The target was an antitoxin VbhA family protein from Paenibacillus.

Target sequence: MMGNHFEEMEKKRLEQNRKKQQDKETDAVRAVNNAKASLEIDGMKVSEETEAIMLKYAKGELTEQQVLELIKPKPGKTD

Starting antibody Fv, numbered sequentially along each chain: VH: EVQLLESGGGLEQPGGSLRLSCVVSGFSITSASMNWVRQAPGKGLEWVAIISKDGSKKYHADSVKGRFTISRDDSKNTLFLQMNNLRAEDTAVYYCTTTNRTVGKTAFNFWGQGTLVTVSS VL: DIVMTQSPLSLPVSPGEPASISCRSTQSLQIIILNLLDWYLQKPGQSPQLLIYLASKRYSGVPDRFSGSGSGTYFTLKISRVEAEDFGVYYCVQTFNPQRTFGQGTKLEIK

Folding the sequences together gives this model.
């Protein structure tokens, strides 16, 4: 009845949102893989840690400042 | 002094084959990625292929994939483009080129003078 | 493939005037703080030459009247005062993907 109709409308809205999120994540993975391959063509190594950071940034899960903190060298050691 | 010198261009019929060479001096071709870029008469630049710094990875434009193959001979400091099953739309001047833009290193960019490939009946 | 769209395709300008050329990509060219976009100039009868790399860095020997800016999907090359040697065709190229793609070119020509 009316409650069942509202539940069906909400289910359709949630499914549309889920697909939008999956498409965004697929695009982010593809972009990171392409960028990694491009950087590695020039002999730059992209570690698994760096790749994970790139992916989180491409998904919008990290801000630019958060990325800079994660890649910052640790203090207190020489070099 | 760095020089990139292309050769091997010429007139060919559709379906034919050519092999382009790019002899490099003053610079080791293992020091950066190497590219082929083409330009049809009166048209813009089109990237054709790239080979990675260590030679292990090769990428080709969709328009030439399966027909053209980039390769190199490190002992001769020479880049190659094998062009098979040529089409009229492959008519262009072909440049070899390299660019290094690695962060923290001095950027460099070198281009050859180009070699003309003409494909017509 | 990433499509690069330049505007304008033809730019008539008098020597001494400023010029501005734009380049738009169908996806972001930004990885962290890097923008993987280069600018080239091809003068008549010559091979292309690099002007700007990583969106904003001037290549060695390029005069400071050339500047690059932008990030993500929109980039601009500016010439503060066009000189006689600046005429030719300007290209942007993305290096975000291993499959590089050029813009169509912008012909900078005498008005």
């Amino acid at each position: 009845m009316m409650g069942n109709h509202f539940e069906e409308m909400e289910k359709k809205r949630l499914e549309q949102n889920r697909k939008k999120q999956q498409d965004k994540e697929t695009d982010a993975v593809r972009a990171v893989n392409n960028a990694k391959a491009s950087l590695e063509i020039d002999g730059m190594k992209v570690s698994e840690e760096t790749e994970a950071i790139m992916l989180k940034y491409a998904k919008g899960e990290l801000t630019e400042q958060q990325v800079l903190e994660l890649i910052k060298p640790k203090p207190g050691k020489t070099d | 002094e760095v020089q990139l010198l292309e050769s091997g261009g010429g007139l060919e019929q559709p379906g034919g084959s050519l092999r382009l060479s790019c002899v490099v001096s003053g610079f080791s071709i293992t020091s950066a990625s190497m590219n082929w870029v083409r330009q049809a008469p009166g048209k813009g630049l089109e990237w054709v292929a790239i080979i990675s710094k260590d030679g292990s990875k090769k990428y080709h434009a969709d328009s030439v994939k399966g027909r053209f193959t980039i390769s190199r001979d490190d002992s001769k400091n020479t880049l190659f483009l094998q062009m098979n099953n040529l089409r009229a739309e492959d008519t262009a001047v072909y440049y070899c080129t390299t660019t290094n833009r690695t962060v923290g290193k001095t950027a460099f960019n070198f281009w050859g003078q180009g070699t003309l490939v003409t494909v017509s009946s | 493939d990433i499509v690069m769209t330049q505007s304008p395709l033809s730019l008539p300008v008098s020597p001494g005037e400023p010029a501005s050329i734009s380049c738009r990509s169908t996806q972001s060219l930004q990885i962290i703080i890097l923008n993987l976009l280069d600018w080239y100039l091809q003068k008549p009868g010559q091979s292309p030459q690099l002007l700007i790399y990583l969106a904003s860095k001037r290549y060695s020997g390029v005069p400071d009247r050339f500047s690059g800016s932008g990030s993500g999907t929109y980039f601009t090359l500016k010439i503060s005062r066009v000189e006689a040697e600046d005429f030719g065709v300007y290209y942007c190229v993305q290096t975000f993907n291993p499959q590089r793609t050029f813009g169509q070119g912008t012909k900078l020509e005498i008005k």

All structures and binding effects here were computed rather than measured, so they may be mistaken.

The first variant was heavy F108K + light I32W, and predicted affinity for the target improved. In CDR-L1, isoleucine had packed against target M54 and V67, and the larger tryptophan also reached T50, Y57 and I71. Nearby, light Q30 gained a hydrogen bond to target Y57, while light I31 and I33 picked up target V32 and L68, respectively. Heavy 108 made no steady contact either way. Better coverage of this largely hydrophobic patch was a plausible cause, though neither substitution was tested alone. Both were carried forward.

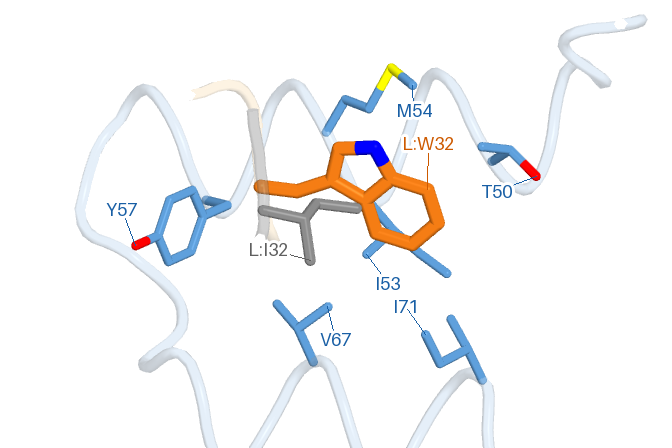
Light I32W beside target T50, I53, M54, Y57, V67 and I71, with the old side chain gray, the new one orange and target residues blue. Dashes in these pictures mark polar contacts in a single prediction; a bond that most other predictions lack is treated as absent in the text.

Heavy N100D + T106P yielded a binder predicted to grip the target more firmly than the running best. The contacts did little to explain it. In CDR-H3, heavy 100 went from grazing target D42 to grazing D42 and G43, and heavy 106 had no lasting contact before or after. Proline may have stiffened the loop, but that was only a guess. The pair was kept.

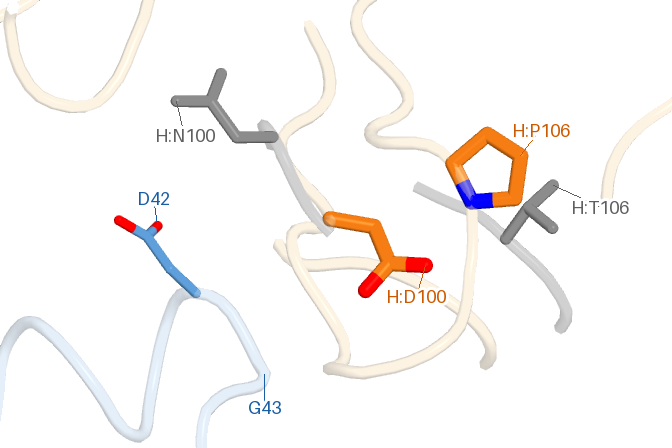
Heavy N100D + T106P with target D42 and G43.

Between the running best and heavy S52W + K57W, the better predicted binder was the running best, by a wide margin. In CDR-H2, the serine had rested against target I41, which the lysine only brushed. The variant could not be placed on the target with confidence, so there were no new contacts to read. Two bulky rings may have crowded the space around I41.

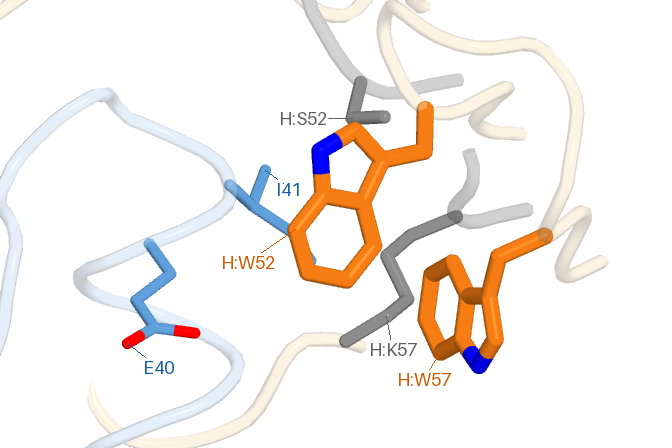
Heavy S52W + K57W with target E40 and I41.

With light I33P + F96L, the modelled complex was much less stable. Light 33 kept target I71 but lost L68, and light 96, in CDR-L3, kept target A35 but lost A31. The bond from light Q30 to target Y57 also went, although light W32 picked up target E64 and L68 and heavy R101 formed a salt bridge with target D42. Proline could have distorted CDR-L1, or leucine could have covered the alanines less well than a flat ring.

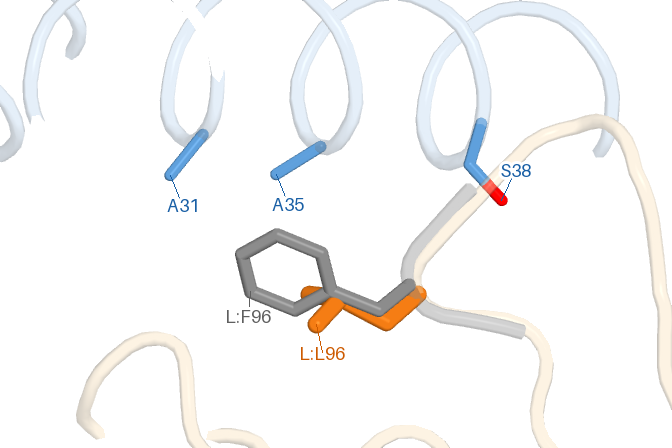
Light F96L with target A31, A35 and S38.

Next came light W32T, and predicted affinity improved. Threonine kept target M54, Y57 and V67, gave up T50 and I71, and added I53. Light Q30 gained a hydrogen bond to target E64, while light I31 lost target V32. Bulk was evidently not essential here, and the compact side chain may have let the loop settle more favorably. This became the running best.

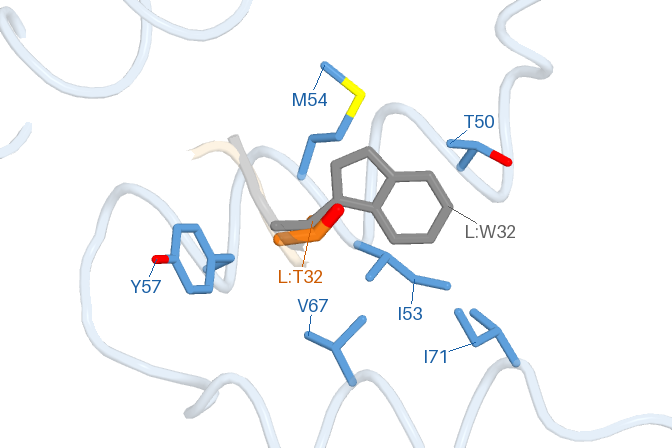
Light W32T with target T50, I53, M54, Y57, V67 and I71.

Light N97F gave a binder expected to hold the target about as firmly as the running best. Asparagine had both packed against and hydrogen bonded to target N34, whereas phenylalanine only packed. Either the bond was worth little or the ring made up for it. The substitution was not kept.

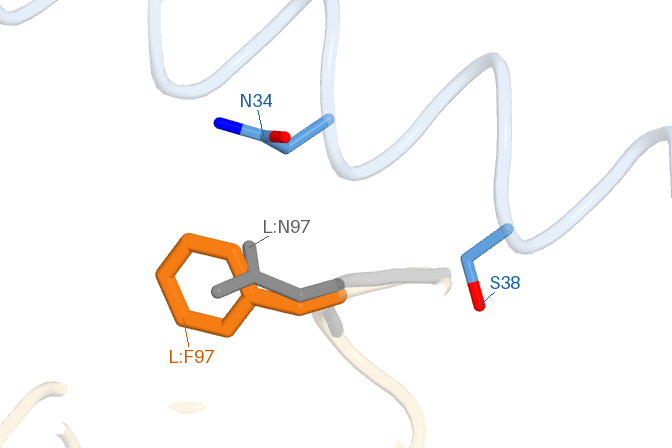
Light N97F with target N34 and S38.

Of the running best and light L34F, neither was clearly the better predicted binder. Leucine and phenylalanine both lay against target L39, and the ring found no new partner, which suggested that extra hydrophobic surface offered little there. Leucine stayed.

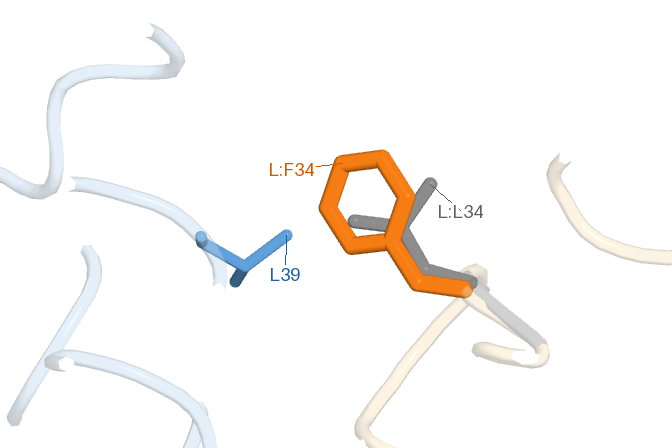
Light L34F with target L39.

Once the binder acquired light I33V + R100L, the computed complex was far less stable. Valine still met target L68, as isoleucine had. The CDR-L3 arginine, however, had hydrogen bonded to target S38 and formed a salt bridge with D42, and leucine made no steady contact. Heavy R101 took up a salt bridge to target D42 but lost its backbone bond there, and heavy K53 made new bonds to the target backbone. Losing the light arginine looked the likelier cause, though it was not isolated.

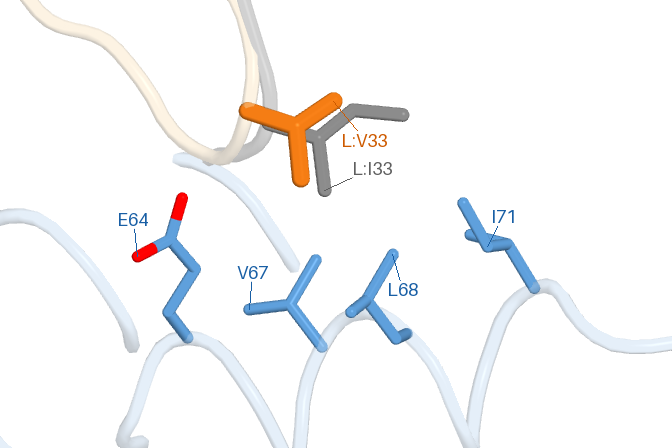
Light I33V with target E64, V67, L68 and I71.

For heavy S33M + light L34I, predicted affinity worsened. The CDR-H1 serine had hydrogen bonded to the backbone of target I41, and methionine, lacking a hydroxyl, kept only the packing. Heavy T99 came away from target D42, which gained a salt bridge from heavy R101. Light 34 went from packing against target L39 to skimming it. Either substitution could have been responsible on this evidence.

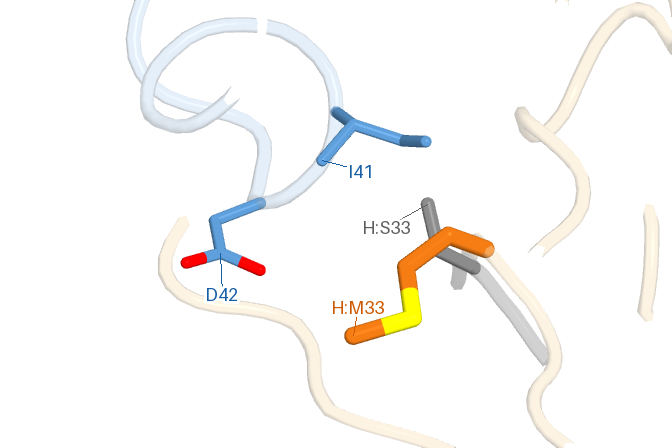
Heavy S33M with target I41 and D42.

Light I33G produced a binder predicted to grip less firmly than the running best. Isoleucine had packed against target L68, which glycine hardly reached. Light Q30 also lost its hold on target Y57, and light T32 lost target I53. The isoleucine therefore seemed both to supply hydrophobic contact and to help position its CDR-L1 neighbors.

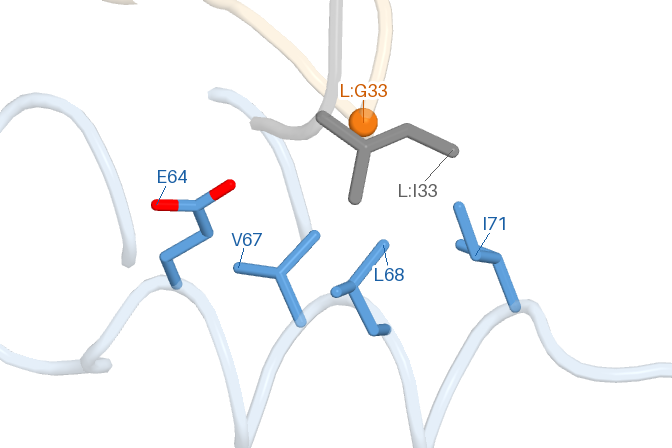
Light I33G with target E64, V67, L68 and I71.

Comparing heavy S52A with the running best, the prediction favored neither. Alanine sat against target I41 just as serine had, so the hydroxyl appeared dispensable. Together with the earlier tryptophan pair, this was consistent with a spot suited to small side chains. Serine was retained.

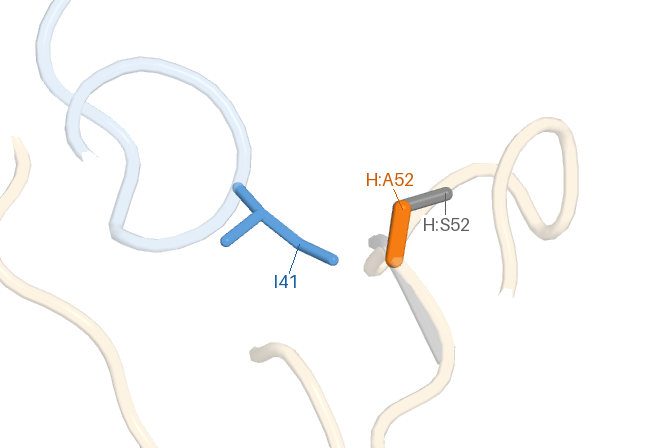
Heavy S52A with target I41.

Given light T32K + L54Y, the complex was expected to be much less stable. Lysine left target I53, M54, Y57 and V67, instead hydrogen bonding to T50 and packing against T50 and I71. Light 54, in CDR-L2, only grazed target M44 in either form. Farther off, heavy S33 switched its hydrogen bond from target I41 to D42, and heavy R101 lost its backbone bond to D42. A charge probably suited the hydrophobic patch poorly, but the tyrosine could have contributed.

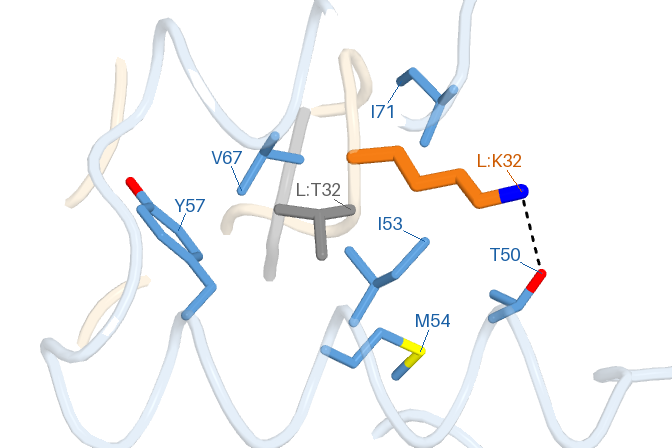
Light T32K with target T50, I53, M54, Y57, V67 and I71.

Heavy R101F + light T95N followed, and predicted affinity fell sharply. Phenylalanine preserved the arginine's backbone bond to target D42 and its packing against D42 and M44. Asparagine preserved the threonine's backbone bond to target S38 and added a hydrogen bond to D42. Heavy T102 gained a bond to the backbone of target G43, while heavy T99 lost target D42. These contacts did not account for so large a drop, although removing a positive charge near the aspartate might have mattered.

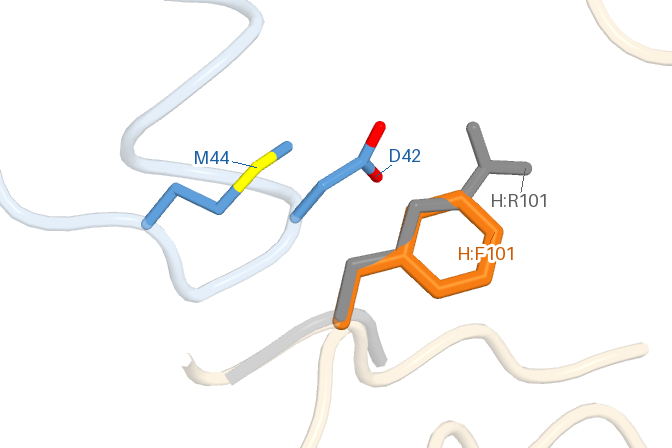
Heavy R101F with target D42 and M44.

Heavy K53F + light T32I made a binder predicted to hold on far less firmly than the running best. Where the CDR-H2 lysine had brushed target G43, phenylalanine packed against D42 and G43 and made a backbone bond with I41. Meanwhile, heavy S33 again switched from target I41 to D42, and heavy R101 lost its backbone bond. Light 32, back to its starting isoleucine, kept target M54 and V67 but lost I53 and Y57. Disruption at either site could have outweighed the new contacts.

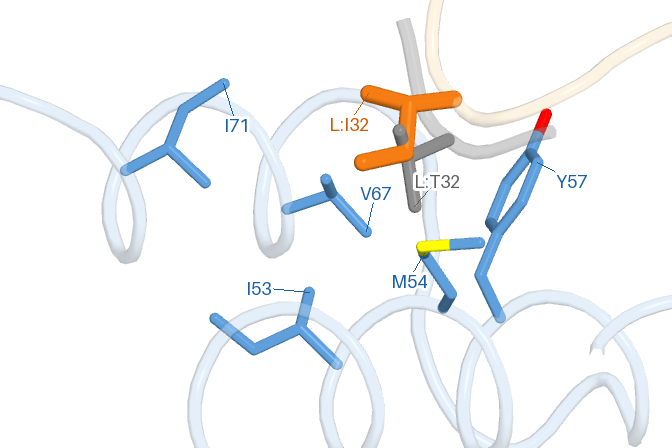
Light T32I with target I53, M54, Y57, V67 and I71.

Between the running best and light L34I alone, neither was predicted to bind noticeably better. Isoleucine only skimmed target L39, where leucine had packed, at no apparent cost. That pointed to heavy S33M as the likely source of the loss when the two were combined. Leucine stayed.

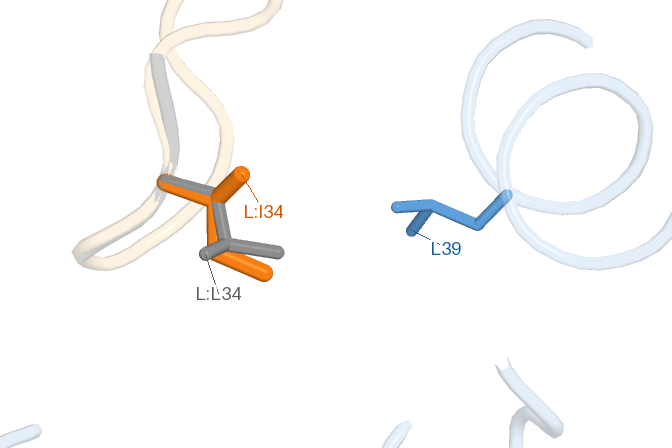
Light L34I with target L39.

The best design overall carried heavy N100D + T106P + F108K and light I32T. It was predicted to bind far better than the start, with a confidently modelled interface.

Its sequence was: VH: EVQLLESGGGLEQPGGSLRLSCVVSGFSITSASMNWVRQAPGKGLEWVAIISKDGSKKYHADSVKGRFTISRDDSKNTLFLQMNNLRAEDTAVYYCTTTDRTVGKPAKNFWGQGTLVTVSS VL: DIVMTQSPLSLPVSPGEPASISCRSTQSLQITILNLLDWYLQKPGQSPQLLIYLASKRYSGVPDRFSGSGSGTYFTLKISRVEAEDFGVYYCVQTFNPQRTFGQGTKLEIK

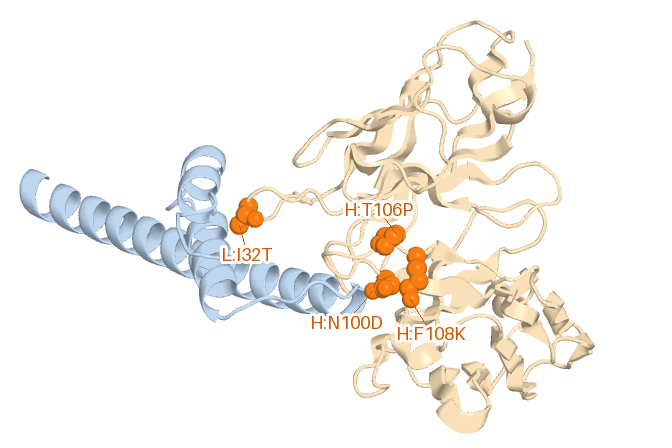
The whole final complex, with the target pale blue, the binder pale orange and side chains that differ from the start as orange spheres.

For this target, the predictions favored a CDR-L1 that covered the hydrophobic patch around target M54, Y57, V67 and L68. Light 32 did best as a compact threonine, and both residues that brought gains there reached target Y57. Light 33 benefited from a hydrophobic side chain, and light Q30 supplied hydrogen bonds to target Y57 and E64. Along the helix spanning target A31 to S38, the favored design kept an aromatic ring at light 96 and proline at light 98.

Around target I41 and D42, the predictions favored a hydrogen-bonding serine at heavy 33, a small residue at heavy 52, and arginines at light 100 and heavy 101, although the case for the arginines rested on paired substitutions. Light 34 tolerated other hydrophobic residues and light 97 tolerated phenylalanine, without gain. The clearest thing to avoid was glycine at light 33. Proline there, lysine at light 32, bulky aromatics in CDR-H2 and loss of either arginine were also suspect, since each appeared in a pair predicted to bind much more weakly.